Side-chain changes in a minibinder against a GatB/YqeY domain protein

The target was a GatB/YqeY domain-containing protein from Bacteroidota, and the sequence used may represent a single domain of it. The binding site lay on a helical surface of nonpolar and charged side chains and extended into an adjoining loop.

Target sequence: MSLFEQITEDIKKAMLAREKAKLEALRAVKSALLIEKTKGVSSELTKEEEIKILQRLVKQRRESADIYIQQNRNELYEIEVFQADIIQVYLPKQMTDDELTKEINEIILSVGASSIKDMGKIMGIASKKLSGQAEGKIIAEKVKALLS

Starting minibinder, 93 residues: SQIDTYREAIRLLKRALRQPSMKAAIPALEEAFDFGRRSGDGYMRDVFAGGDEPFDALKRSPDDRRVAARARNKVELITQVLEEELAILEAAQ

Predicted starting complex, target first:
């Protein structure tokens, strides 16, 4: 079952269950997928294209949540976090910051790395081990931070 | 009603798709897109907004076969999405 088909089924379930905030999040996903499905020769999206769409929608909601909490608008903050979490379920499991730190420290220890000069070695291992579970840019930033 | 809004949008899109060509469909598509963009239903507005660029390209190059095919494909996909939503709304009634 494609992501587009799964989202359509989950919209039906959310509507019948009267889950308004969840329904809004799922509809945003379907609309974004619709936009992308007509860009190529095939109407089918690659997994990478689907992941990029989902990551963008999650990021937008988490950024809005950050703004709302800074403004002391707790109800809006909670809605944005909830919707981001709903969309996150469709992404491959992503590592938390704590999990990523733990994994990168283990890699650093395993190769005896101590300085930024070792970054290439660490990135080679981390990219293989953590592929699809964290963005390469985020991994690189974490490695730099942990070796500083 | 929300159901009536979806039925009307679908009717307008299907009328456009029955035209002999996408070039001939432009006046009907303008009516359909105006209806959808002005809808009080936020999801419908988002769905129609996804068709804005292909429709604008069709208006600029109505005789270009690739442009017309892309526009038809997008209008067909929009119609399908609205039909799926209508079926869900009707089932929840």
């Amino acid at each position: 079952m494609s992501l587009f088909e799964q989202i359509t089924e989950d919209i039906k379930k959310a509507m019948l269950a009267r889950e308004k905030a969840k329904l809004e999040a799922l509809r945003a996903v379907k609309s974004a997928l619709l936009i992308e499905k007509t860009k190529g020769v095939s109407s089918e999206l690659t997994k990478e294209e689907e992941i990029k769409i989902l990551q963008r929608l999650v990021k937008q909601r988490r950024e809005s949540a950050d703004i709302y909490i800074q403004q002391n608008r707790n109800e809006l903050y909670e809605i944005e976090v909830f919707q981001a979490d709903i969309i996150q379920v469709y992404l491959p499991k992503q590592m938390t910051d704590d999990e990523l730190t733990k994994e990168i420290n283990e890699i650093i220890l395993s190769v005896g790395a101590s300085s930024i000069k070792d970054m290439g070695k660490i990135m080679g291992i981390a990219s293989k081990k953590l592929s699809g579970q964290a963005e390469g840019k985020i991994i690189a930033e974490k490695v730099k931070a942990l070796l500083s | 009603s929300q159901i009536d809004t979806y039925r009307e949008a679908i009717r307008l899109l299907k009328r456009a798709l029955r035209q002999p060509s996408m070039k001939a469909a432009i006046p009907a598509l303008e009516e359909a897109f105006d209806f959808g963009r002005r809808s009080g239903d936020g999801y419908m507005r988002d769905v129609f907004a996804g068709g804005d660029e292909p429709f604008d390209a069709l208006k600029r190059s109505p005789d270009d076969r690739r442009v017309a095919a892309r526009a038809r494909n997008k209008v067909e996909l929009i119609t399908q999405v609205l039909e799926e939503e209508l079926a869900i709304l009707e089932a929840a009634q």

All structures and binding outcomes were computed, and none was measured in the laboratory. The starting binder met the target with its third and fourth helices. From helix 3, Y43 lay against target R27 and V47 against target L34. Along helix 4, K74, L77 and V81 covered the target from K30 to T38, E84 and E85 formed salt bridges with target K30 and R27, and I88 and L89 reached target M15. Below, residues from F4 to S43 belong to the target, whereas Y43, its replacements and all higher positions belong to the binder. Each variant was compared with its parent sequence, the best design up to that point.

The first change was G50→A in helix 3, where the glycine only grazed target I35. The variant scored far above the starting design and became the parent sequence. The alanine rested against target L34 and I35, and its backbone formed a hydrogen bond with T38. Nearby, binder N73 gained a hydrogen bond to target S43, while K74 exchanged its bond to T38 for bonds to the backbone of K37 and G40. The added methyl group probably filled a small nonpolar gap, and may also have steadied the helix.

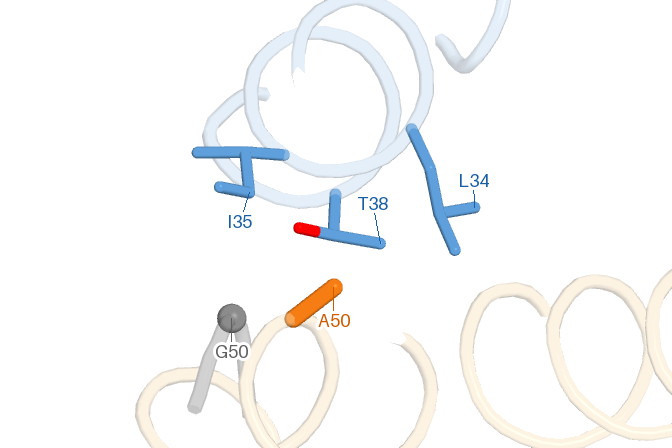
G50→A beside target L34, I35 and T38, with the old side chain in gray, the new one in orange and target residues in blue. Only one of the repeated predictions is pictured each time, with dashes for its possible hydrogen bonds; some don't hold up in repeat predictions, and the text doesn't count them.

Near the end of helix 4, I88→E replaced an isoleucine that lay against target K12 and M15. The change was predicted to weaken binding greatly. No reliable arrangement of the complex emerged, so the glutamate's contacts could not be assigned. Although it might have paired with the lysine, the methionine and the lysine's hydrocarbon stem appeared to need a nonpolar partner.

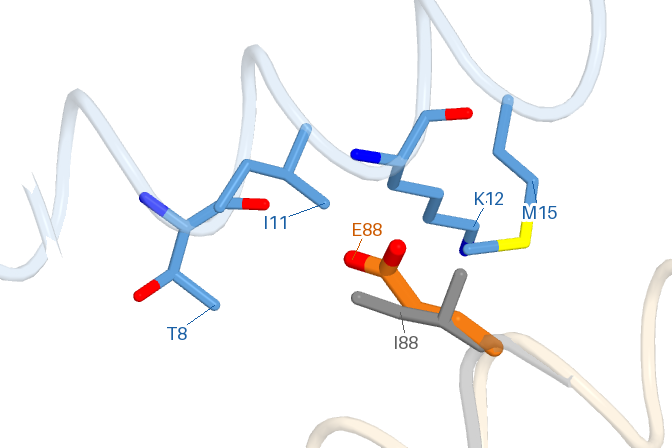
I88→E, laid onto the parent's pose, with target T8, I11, K12 and M15.

The change V81→L lengthened a helix 4 side chain that sat among target F4, K30 and L34 in the parent. This variant scored far below the parent sequence, and the binder could not be placed with confidence. Since leucine preserved the nonpolar character, the likely difficulty was fitting its greater length and different branching into the middle of the interface.

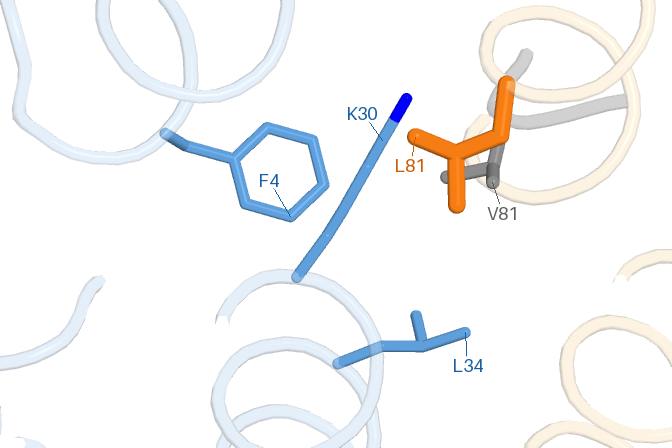
V81→L among target F4, K30 and L34.

At the same position, V81→Y put an aromatic ring where the valine met target F4, K30 and L34. Predicted binding weakened sharply, again without a dependable pose. Together, the leucine and tyrosine results suggested that there was little room for anything larger than valine.

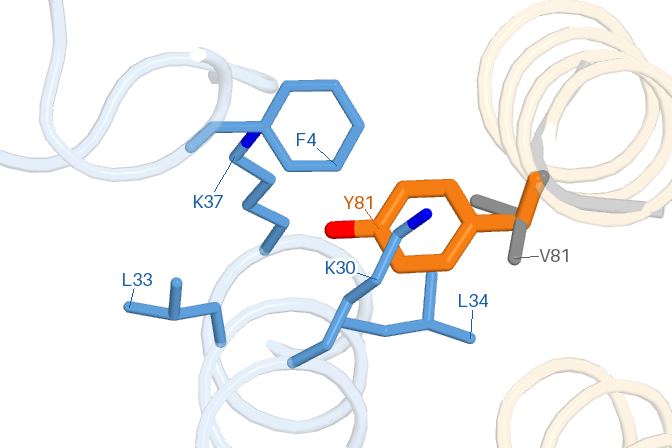
V81→Y with target F4, K30, L33, L34 and K37.

The change K74→D reversed a charge on helix 4. The lysine had lain against target T38 and formed hydrogen bonds with S43 and the backbone of K37 and G40. The variant scored far below the parent sequence, and its position on the target was uncertain. A carboxylate may have been repelled by backbone carbonyl oxygens where the target helix gave way to the loop, and aspartate is also a poor helix former.

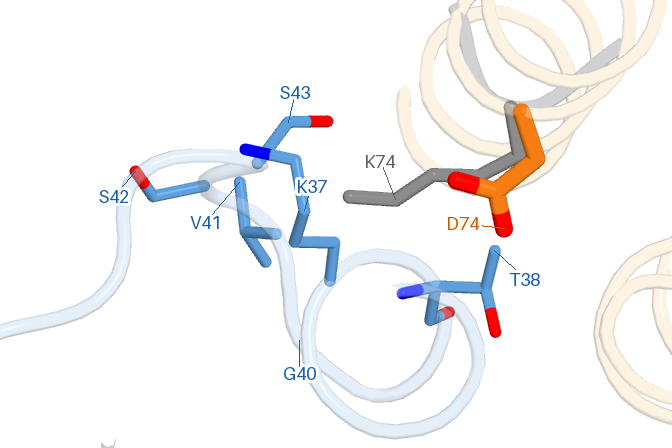
K74→D, laid onto the parent's pose, near target K37, T38 and G40 to S43.

In helix 3, A50→L enlarged the alanine that touched target L34 and I35 and bonded through its backbone to T38. The change was predicted to weaken binding substantially, and it yielded no trustworthy model of the complex. A gap that accepted a methyl group was probably too shallow for leucine, which would have held the helices apart.

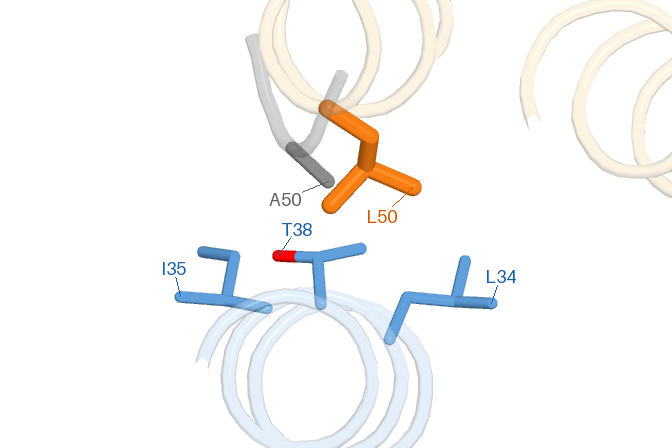
A50→L facing target L34, I35 and T38.

The change E85→W replaced the helix 4 glutamate that formed a salt bridge with target R27. The variant scored below the parent sequence. Tryptophan contacted target I11, L23 and R27, but binder L89 lost its contact with M15. The bulky ring apparently reached a nonpolar patch without making up for the lost salt bridge and the disturbed packing beside it.

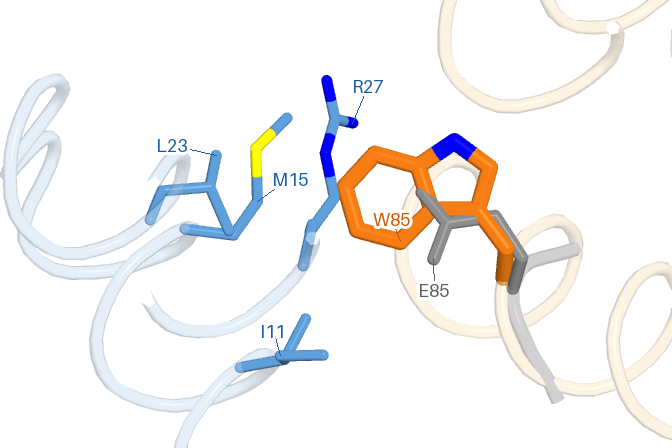
E85→W with target I11, M15, L23 and R27.

With K74→A, a methyl group replaced the lysine that touched target T38 and bonded to K37, G40 and S43. The change was predicted to strengthen binding and was carried forward with G50→A. Of the lysine's contacts, alanine kept only the one with T38. Binder A69 now met target V41, and R70 met K39 and G40, although the bond from N73 to S43 and the contact of A92 with M15 disappeared. A small, helix-favoring residue may have let the target loop settle against helix 4. The lysine's hydrogen bonds were thus dispensable, which suggested that the earlier penalty had come from aspartate itself.

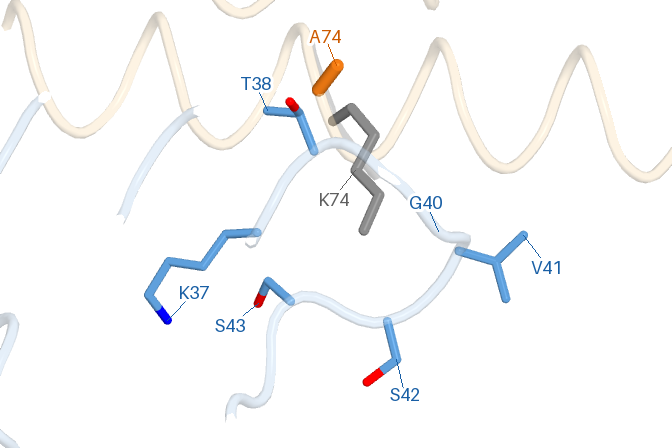
K74→A near target K37, T38 and G40 to S43.

The change A50→N introduced a polar amide where alanine adjoined target L34, I35 and T38. This variant scored far below the new parent sequence. Asparagine touched only L34, and although binder N73 gained a contact with target S42, V47 parted from L34 and L89 from M15. As with leucine, excess size was the likely cause, here compounded by a polar group facing a nonpolar surface.

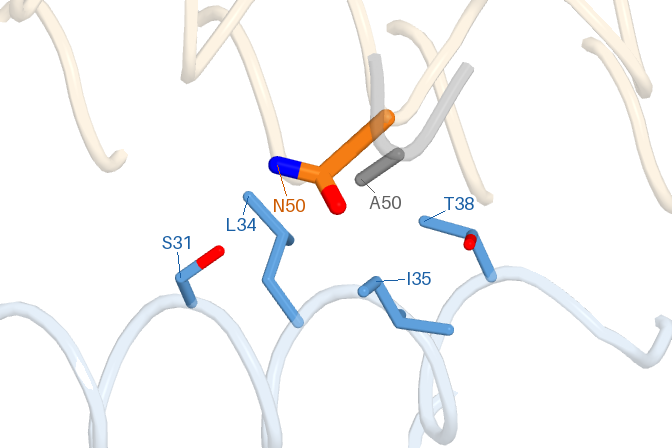
A50→N with target S31, L34, I35 and T38.

Early in helix 4, R66→W altered an arginine that made only marginal contact with target V41. Predicted binding was essentially unchanged, and the parent sequence was retained. The tryptophan did lie against V41, but added contact at this edge of the site seemed to contribute little.

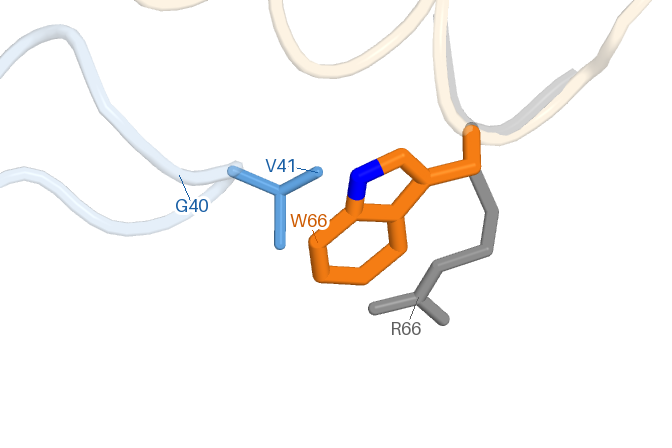
R66→W beside target G40 and V41.

The change Y43→W enlarged the helix 3 aromatic residue that rested on target R27. The variant scored about level with the parent sequence and was not kept. Tryptophan spread across R27, K30 and S31, while binder E85 gained a contact with target M15 and L89 lost one. Either ring appeared to give the arginine an adequate surface to lie against.

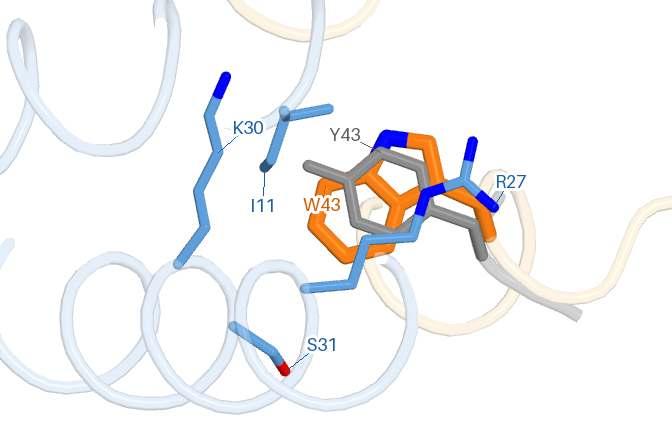
Y43→W with target I11, R27, K30 and S31.

In the Y43→D variant, a short acidic side chain replaced the same tyrosine opposite target R27. The change was predicted to weaken binding. Aspartate stayed in contact with R27 and formed a salt bridge with it, and binder N73 gained contacts with target S42 and S43. However, binder V81 separated from K30 and L34, and E84 lost its salt bridge to K30. The new charge pair seemed a poor substitute for the ring, perhaps because the binder shifted away from its central contacts.

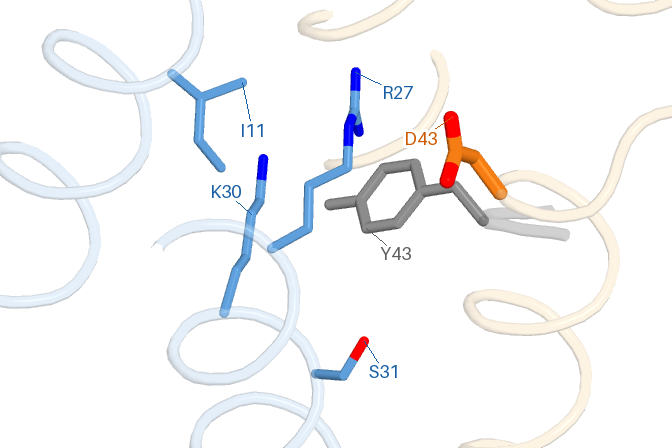
Y43→D with target I11, R27, K30 and S31.

The change E85→Y placed a phenol ring where glutamate had paired with target R27. The variant scored above the parent sequence and succeeded it, retaining both alanine changes. Tyrosine lay against target I11, M15 and R27 and formed a hydrogen bond with R27. Binder E84 also gained a hydrogen bond to target T8, and A92 regained M15. Unlike tryptophan, tyrosine covered the nonpolar patch while keeping a polar link to the arginine and leaving L89 on M15, which probably accounted for the difference.

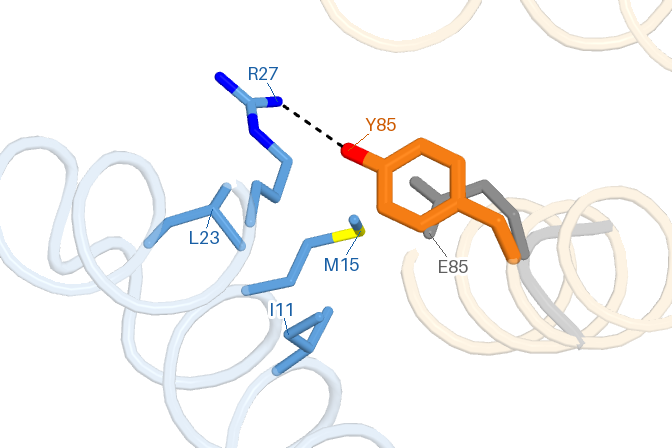
E85→Y with target I11, M15, L23 and R27.

At the neighboring position, E84→A removed a glutamate that formed a salt bridge with target K30 and both touched and hydrogen-bonded to T8. The change made no appreciable difference to predicted binding and was not adopted. Alanine scarcely reached T8, so the glutamate's interactions appeared to add little, as is common for polar contacts that compete with water.

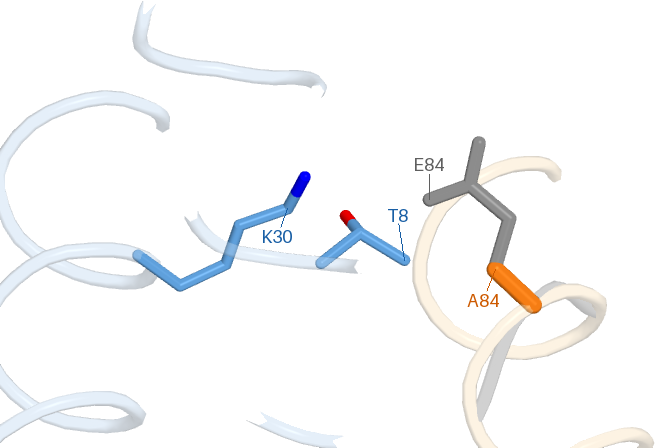
E84→A beside target T8 and K30.

The change Y43→Q offered a neutral, flexible amide in place of the ring lying on target R27. The variant scored below the parent sequence. Glutamine touched R27 and hydrogen-bonded to it, and binder N73 met target S42. Lost were the contacts of L77 with target S43 and Y85 with M15, along with the bond from E84 to T8. A broad, flat side chain seemed more useful here than an extra hydrogen bond.

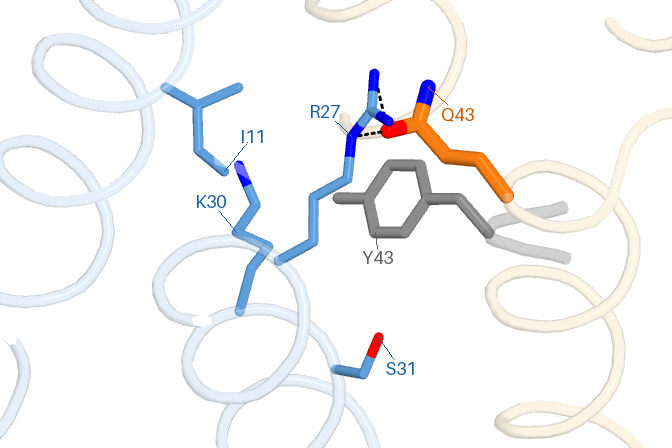
Y43→Q with target I11, R27, K30 and S31.

The change Y43→D was then made in the parent sequence carrying Y85, again replacing the tyrosine against target R27. It was predicted to weaken binding in this background too. Aspartate formed the same salt bridge, and binder N73 again engaged target S42 and S43. However, L77 left S43, and Y85 lost both its contact with M15 and its hydrogen bond to R27. The agreement between the two backgrounds supported a preference for an aromatic residue at binder position 43.

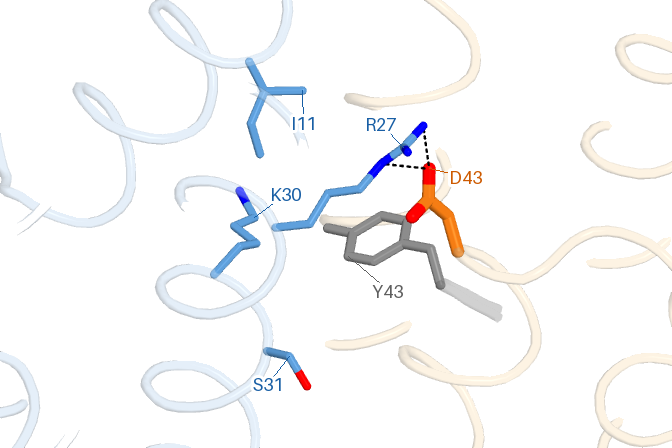
Y43→D in the Y85 background, with target I11, R27, K30 and S31.

The best design overall was G50→A + K74→A + E85→Y. It scored far above the starting design, and its interface was predicted with confidence.

Final sequence: SQIDTYREAIRLLKRALRQPSMKAAIPALEEAFDFGRRSGDGYMRDVFAAGDEPFDALKRSPDDRRVAARARNAVELITQVLEEYLAILEAAQ

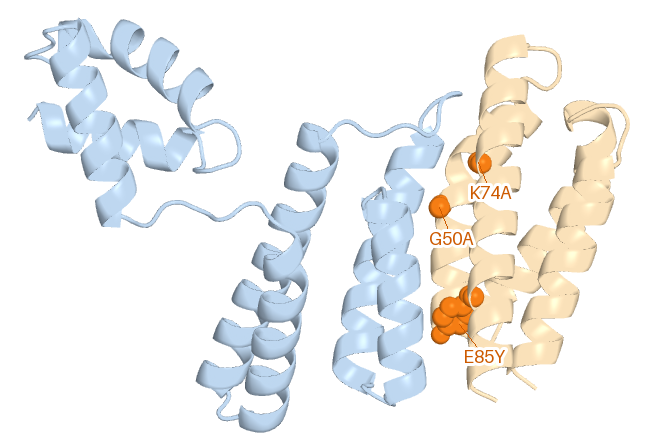
The final complex, with the target in pale blue, the binder in pale orange and side chains that differ from the start as orange spheres.

The predictions favored a closely fitted nonpolar center, with binder V47, A50, L77 and V81 gathered around target L34, although V47 and L77 were not varied. Alanine suited position 50 and valine position 81. Alanine was also preferred at 74, with A69, R70 and N73 engaging the target loop. Around target R27 and M15, the favored side chains were an aromatic ring at 43, tyrosine at 85 and a nonpolar residue such as isoleucine at 88. Positions 66 and 84 tolerated the single change tried at each. The predictions disfavored glycine or larger replacements for alanine at 50, side chains larger than valine at 81, acidic residues at 74 and 88, tryptophan at 85, and trading the ring at 43 for a smaller polar group, even one that bonded to the target's arginine.